Biochemist: The target is the nucleoside phosphorylase domain-containing protein from Flavisolibacter tropicus.

Target sequence: MHLALSATSRVRDIKEAFHVAFPFLKLEFGKKNYNKYKSAFVDDVTSDDTLLVNIIGTIRQDGIDIAPTQSVGEVALMFQQQFNLPVLVFRKMGTVWIETSETNKLTLEKQNQIGEEALLLIKRSRDIY

Starting minibinder: MKLRFLVEEKYVPEFEKFLKRFVRWLRREGVEVDVYIKNGPGYQFVTVDMKNVEDLIRRLRER

The predicted pose of the binder on its target:
Amino acid sequence: MHLALSATSRVRDIKEAFHVAFPFLKLEFGKKNYNKYKSAFVDDVTSDDTLLVNIIGTIRQDGIDIAPTQSVGEVALMFQQQFNLPVLVFRKMGTVWIETSETNKLTLEKQNQIGEEALLLIKRSRDIY
Amino acid sequence: MKLRFLVEEKYVPEFEKFLKRFVRWLRREGVEVDVYIKNGPGYQFVTVDMKNVEDLIRRLRER
């Protein structure tokens, strides 16, 4: 996928473009929190309505390119390097979304295929009963 | 090891049933588990923090 960015671009613009390309995946920008030892951890997601310029400053690039042959790890690295933003990629698991960090070496297209296959298996089990 | 879930508000009751069974099973297997829930507009962000889970994973792979 390719997404052109402007001063009016919001978090949802990236998330929607990603979801159109990968219907069984969901990209979120993580929000860090700190415990009393000042260790950062991601415990929430950034609002869809957030302007990108508010979290990455100036929009200086022609856009975002994400290929199906990239892994979750490669996409996360791109956002960390280009924007200093933690990215989470979730995969559909029935009615919920589960984080893919334990399988982050798989390509986006494989991750999406796993999500689709899980849904098909659920539908087939329902049809058998 | 941490598992993170993003759960839409309408599916939270169904997910809570799953989560209770999952955590109970982990604890029965000897895993120390902490659960953290952050509520957002229309969703829950759920973290299941499993300490010392490597032994359980090894046992499951040996079957």
């Amino acid at each position: 996928m390719h997404l052109a960015l402007s001063a009016t671009s919001r978090v949802r613009d990236i998330k929607e473009a990603f979801h159109v390309a990968f219907p069984f995946l969901k990209l979120e920008f993580g929000k860090k929190n700190y415990n009393k030892y000042k260790s950062a951890f991601v415990d929430d997601v950034t609002s869809d309505d957030t302007l990108l310029v508010n979290i990455i400053g100036t929009i200086r690039q022609d856009g975002i390119d994400i290929a199906p042959t990239q892994s979750v790890g490669e996409v996360a690295l791109m956002f960390q390097q280009q924007f200093n933003l933690p990215v989470l990629v979730f995969r559909k698991m029935g009615t919920v979304w589960i984080e893919t960090s334990e399988t982050n070496k798989l390509t986006l297209e494989k991750q999406n295929q796993i999500g689709e296959e899980a849904l098909l298996l659920i539908k087939r089990s329902r049809d058998i009963y | 090891m941490k598992l993170r879930f993003l759960v839409e508000e309408k599916y939270v009751p169904e997910f809570e049933k799953f989560l209770k069974r999952f955590v109970r099973w982990l604890r029965r297997e000897g895993v120390e588990v902490d659960v953290y829930i952050k509520n957002g507009p229309g969703y829950q962000f759920v973290t299941v923090d499993m300490k010392n889970v490597e032994d359980l994973i090894r046992r499951l792979r040996e079957r």

Structural biologist: All structures and outcomes here are computed predictions rather than measurements.

Biochemist: With the starting binder as our template, the best design so far, what do E8S, F15G and F45M do?

Structural biologist: Predicted affinity decreases sharply. In the template, binder E8 grazes target W97, F15 rests against target V96, and F45 covers target D43, D44, V45 and L88. The mutant cannot be placed reliably, though glycine may loosen its first helix.

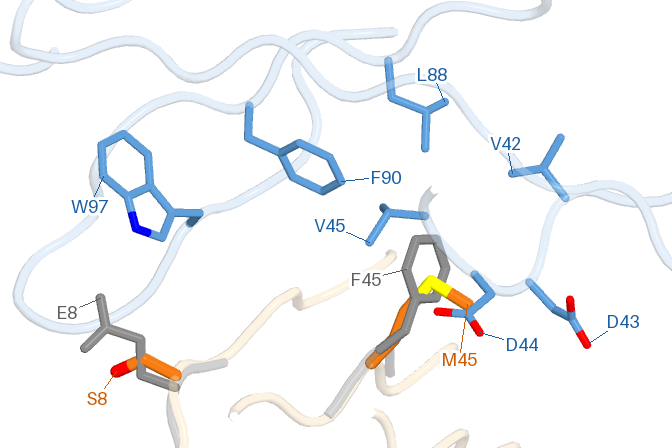
F45M and E8S overlaid on the template near target D44, L88 and W97, with old side chains gray, new ones orange and target residues blue. Only one of the repeated predictions is pictured each time, with dashes for its possible hydrogen bonds; some don't hold up in repeat predictions, and the text doesn't count them.

Biochemist: What about L6V with F15Y?

Structural biologist: Predicted binding is much weaker. L6, on the binder's first strand, touches target K26, E28 and F90 and pairs backbones with W97. Valine may not reach as far, but the new pose is uncertain and F15Y could contribute.

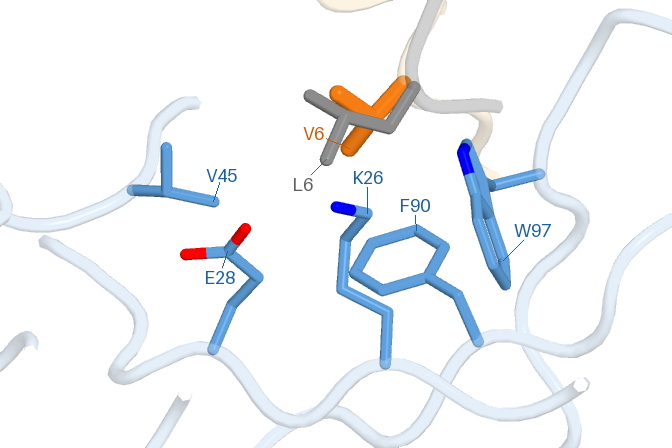
L6V overlaid on the template near target K26, E28 and F90.

Biochemist: And E14R with F45R?

Structural biologist: The calculation strongly disfavors them, leaving no dependable pose. Binder E14, in the first helix, only brushes target T95. Arginine at 45 might seem suited to target D43 and D44, but probably sacrifices nonpolar contact with V45 and L88.

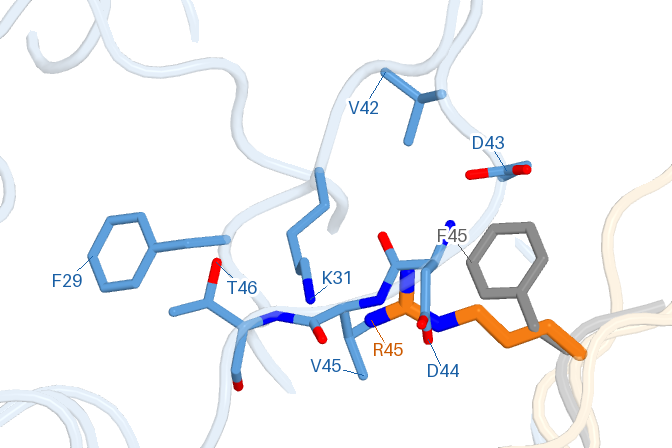
F45R overlaid on the template near target D43, D44 and V45.

Biochemist: How do F5V, L6M and V7W fare?

Structural biologist: They are far inferior by the score. These consecutive strand positions originally meet target I98, F90 and V96, respectively. Reshaping all three may spoil the fit, although the new contacts are unresolved.

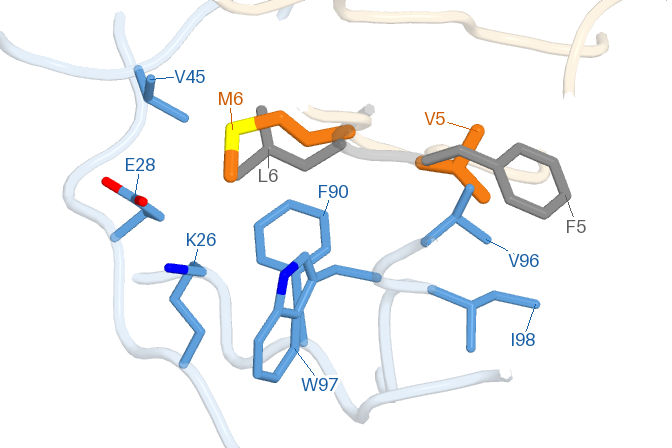
L6M and F5V overlaid on the template near target F90 and I98.

Biochemist: What happens with R4Y and Y11A?

Structural biologist: They are predicted to diminish binding greatly. Binder R4 hydrogen-bonds to the target's V42 backbone and forms a salt bridge with E99, while binder Y11 leans on target T95. No clear pose emerges, but tyrosine lacks the charge and alanine the reach.

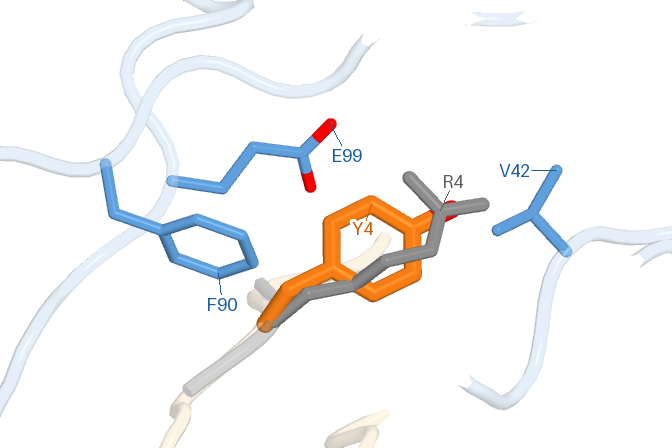
R4Y overlaid on the template near target V42 and E99.

Biochemist: And F5Y, Y11T and F45V together?

Structural biologist: Predicted affinity decreases steeply, and placement becomes uncertain. The original binder rings contact target I98, T95 and the patch around D44, respectively. Trading two for short, branched side chains plausibly leaves gaps.

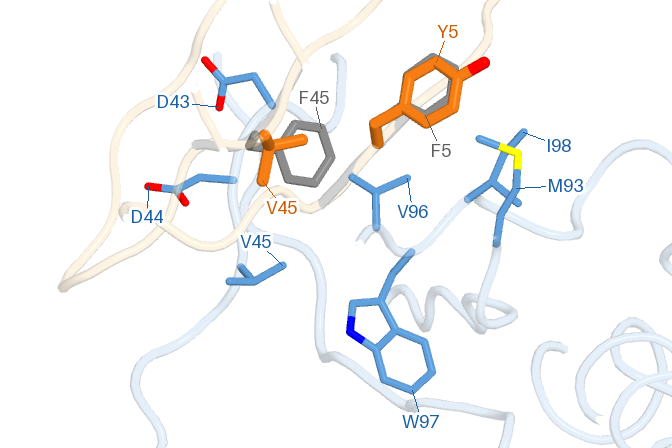
F5Y and F45V overlaid on the template near target I98 and D44.

Biochemist: What of Y43H with F45K?

Structural biologist: Predicted binding is weaker. Y43, on the binder's third strand, hydrogen-bonds to target D44 and touches V45. Histidine may miss that bond, and lysine puts charge where a ring sat, though the modelled arrangement is doubtful.

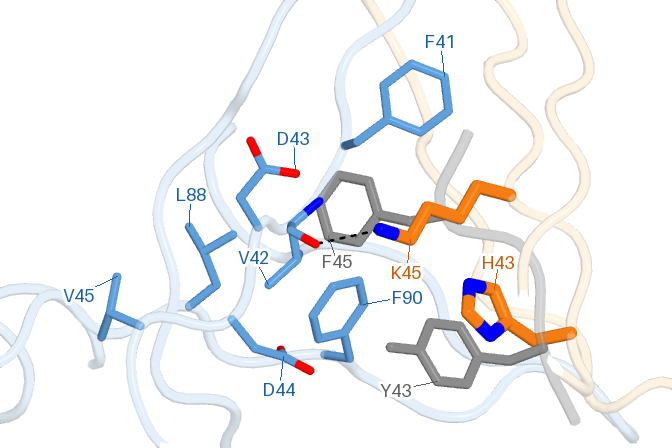
F45K and Y43H near target D43, D44 and V45.

Biochemist: How about F5P and E14I?

Structural biologist: This design is heavily disfavored by the calculation and has no trustworthy pose. Proline removes the ring lying against target I98 and may distort the binder's first strand. E14I alters only a marginal contact with target T95, but isn't tested alone.

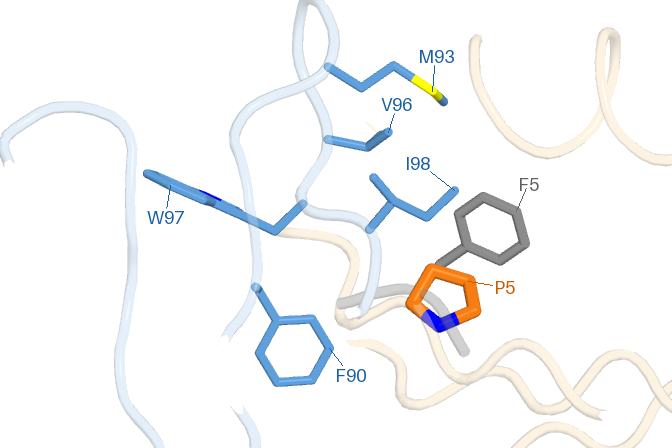
F5P overlaid on the template near target W97 and I98.

Biochemist: What do Y11M and F15I give?

Structural biologist: Much weaker predicted binding. Both mutations remove rings from the binder's first helix, where it meets target T95 and V96. Aliphatic replacements may fit there less well, but their contacts cannot be assigned.

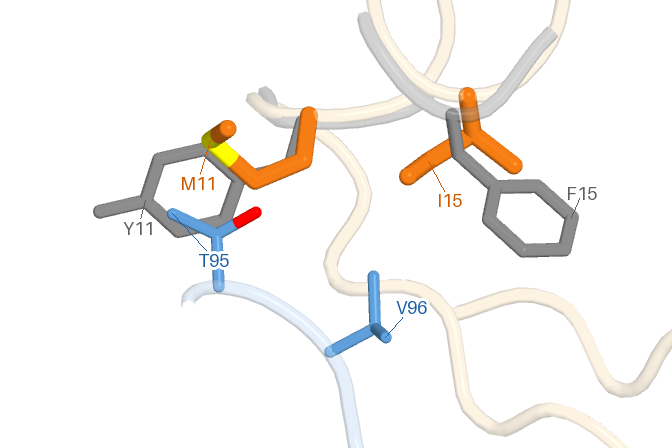
F15I and Y11M overlaid on the template near target T95 and V96.

Biochemist: And F5L with Y11W?

Structural biologist: That pair is inferior by the score. Leucine changes the shape facing target I98, and tryptophan may be too bulky beside target T95. With the pose in doubt, this remains conjecture.

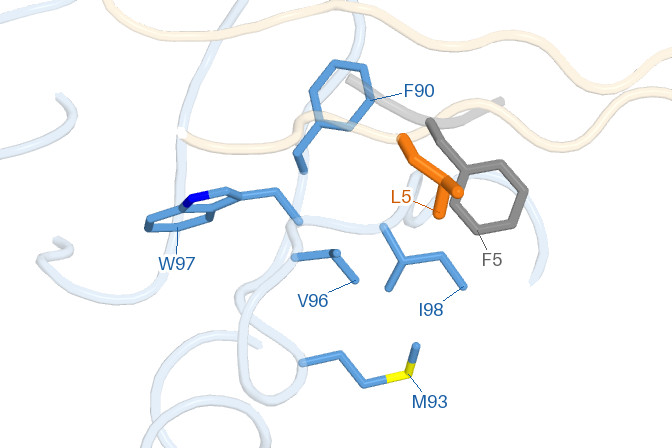
F5L near target M93, V96 and I98.

Biochemist: What about L6I and F45R?

Structural biologist: Predicted affinity decreases greatly, with no reliable geometry. Isoleucine shifts the branch point of the side chain facing target F90, while arginine again brings charge toward target V45 and L88. Either could be responsible.

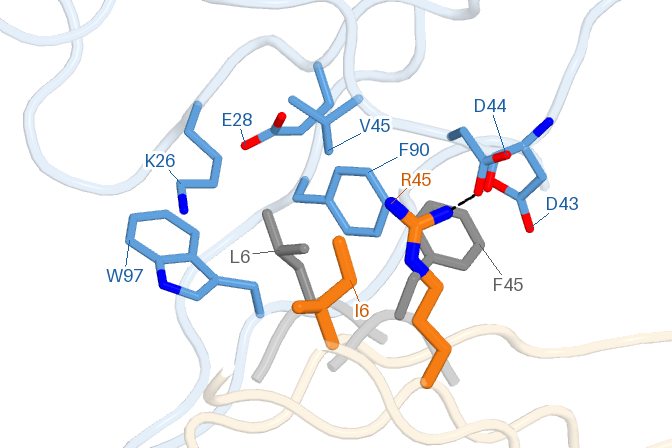
F45R and L6I near target D44, V45 and F90.

Biochemist: And L6D with F45D?

Structural biologist: They are predicted to diminish binding severely. The binder's position is unresolved, but aspartates replace hydrophobic residues beside target E28, D43 and D44, so repulsion and lost packing are both plausible.

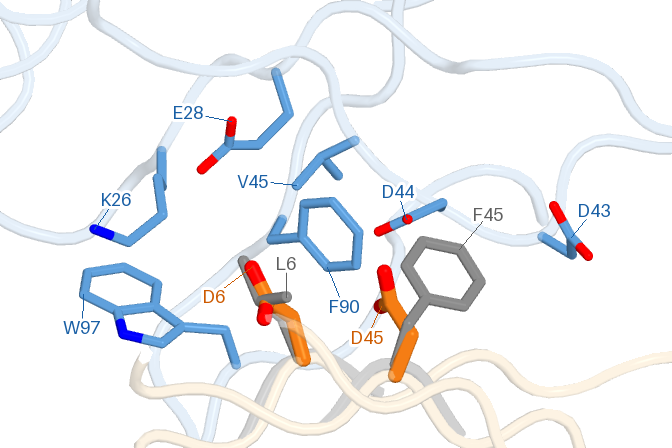
F45D and L6D overlaid on the template near target E28, D43 and D44.

Biochemist: How do F5V and Y11F fare?

Structural biologist: Predicted affinity increases, and this design becomes the template. Binder V5 touches target V96 instead of I98, while F11 keeps the contact with target T95, suggesting the hydroxyl is dispensable. Binder R4 also gains a backbone hydrogen bond to target E99. Neither mutation can take sole credit.

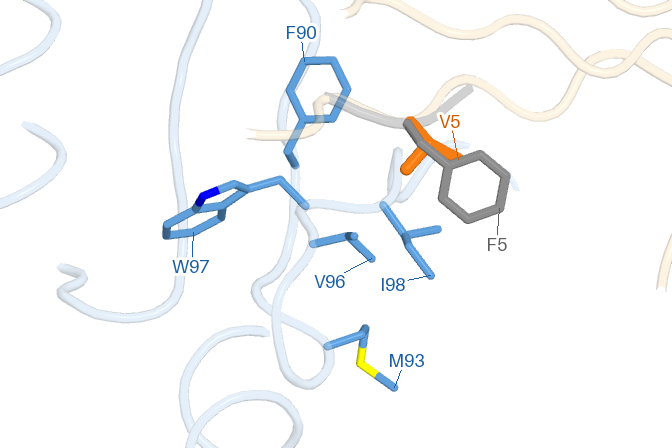
F5V near target V96 and I98.

Biochemist: What happens with V5F, L6F and F45L?

Structural biologist: Predicted binding is much stronger, so all three join F11 in the template. The restored binder F5 contacts target M93 and I98. Binder F6 trades target E28 for packing against W97, keeping K26, F90 and the backbone pairing. Binder L45 retains target D44 and meets F90 in place of D43, V45 and L88. A better fit around the target's aromatic rings may outweigh the loss of R4's extra hydrogen bond.

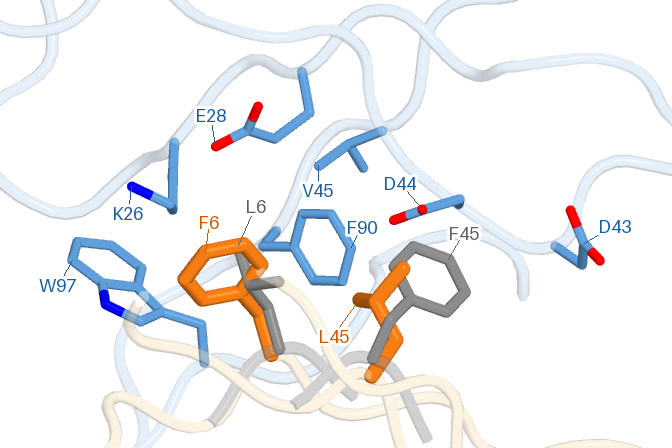
L6F and F45L near target D44, F90 and W97.

Biochemist: What about R4I and K38E?

Structural biologist: They are far inferior by the score. Binder R4 loses its salt bridge to target E99, and K38, on the second strand, loses its own to target D43. The pose changes: I4 forms backbone hydrogen bonds with target M93, T95 and V96, while E38 finds no lasting partner. Those positive charges may help set the binder's alignment.

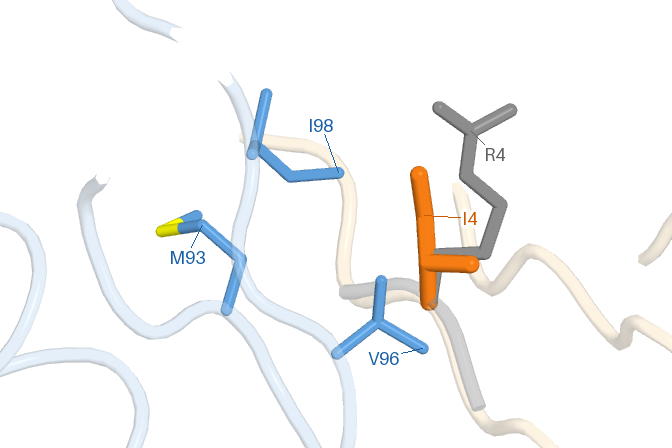
R4I near target M93, V96 and I98, with the old binder overlaid on the new pose.

Biochemist: And F6Y, E14H and L45E?

Structural biologist: The calculation strongly disfavors them and settles on no pose. Histidine replaces a peripheral residue near target T95, tyrosine adds a hydroxyl near target F90 and W97, and glutamate brings negative charge toward target D44. The last two seem the likelier costs.

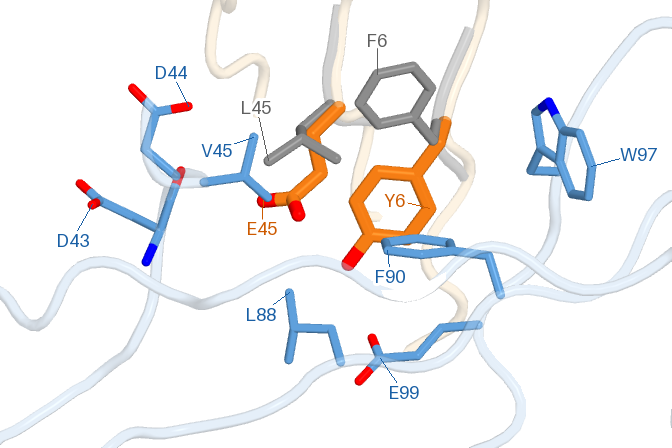
F6Y and L45E overlaid on the template near target D44, F90 and W97.

Biochemist: What do R4L, F5V and E8M do?

Structural biologist: Predicted affinity decreases sharply, and the new contacts are uncertain. Leucine cannot form the salt bridge to target E99, valine removes the ring against target M93 and I98, and binder E8 only skims target W97. Since F5V appears in an earlier favored design, I suspect R4L, though the background differs.

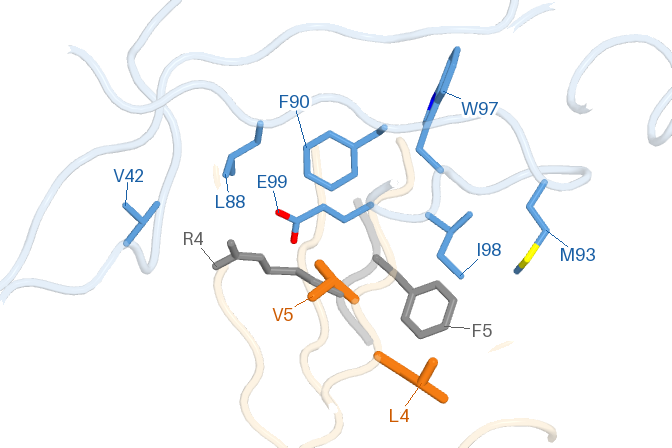
R4L and F5V overlaid on the template near target M93, I98 and E99.

Biochemist: How about M50L and V53P?

Structural biologist: They are predicted to boost binding, and both are kept. Position 50 lies in the binder's third strand and 53 in its second helix, and neither consistently touches the target before or after. Binder E14 gains a salt bridge with target R126, but the contacts don't explain how.

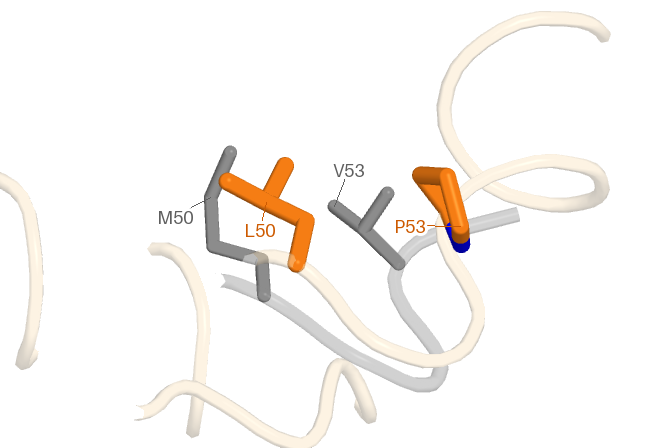
M50L and V53P, with no target residue close enough to show.

Biochemist: Which design is best overall?

Structural biologist: That one, carrying L6F, Y11F, F45L, M50L and V53P. Its predicted binding is much stronger than the starting binder's, and its interface is modelled with confidence.

Final sequence: MKLRFFVEEKFVPEFEKFLKRFVRWLRREGVEVDVYIKNGPGYQLVTVDLKNPEDLIRRLRER

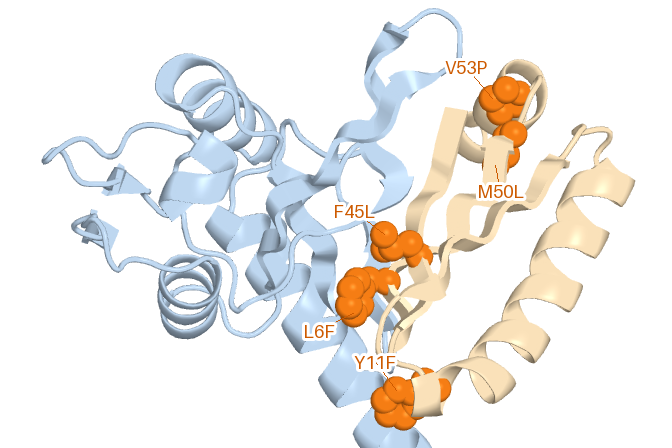
The final complex, with target pale blue, binder pale orange and side chains that differ from the start as orange spheres.

Biochemist: So what does this target want from a binder?

Structural biologist: The predictions favor a first strand that pairs backbones with target W97 and E99. Along it, they favor arginine at 4 for target E99, phenylalanine at 5 for M93 and I98, phenylalanine at 6 for F90 and W97, and valine at 7 for V96. From the binder's helix, F11 and F15 cover target T95 and V96, while E14 reaches target R126. Around target D43 and D44, the favored binder offers positive K38, hydrogen-bonding Y43 and nonpolar L45.

Because the mutations come in groups, individual preferences are inferences. Still, the calculation disfavors designs that replace R4, put charge at 45 or proline at 5, make 6 more polar, or strip the rings from 11 and 15. Hydrophobicity alone seems insufficient: designs with valine, isoleucine or methionine at 6, or methionine or valine at 45, are also disfavored.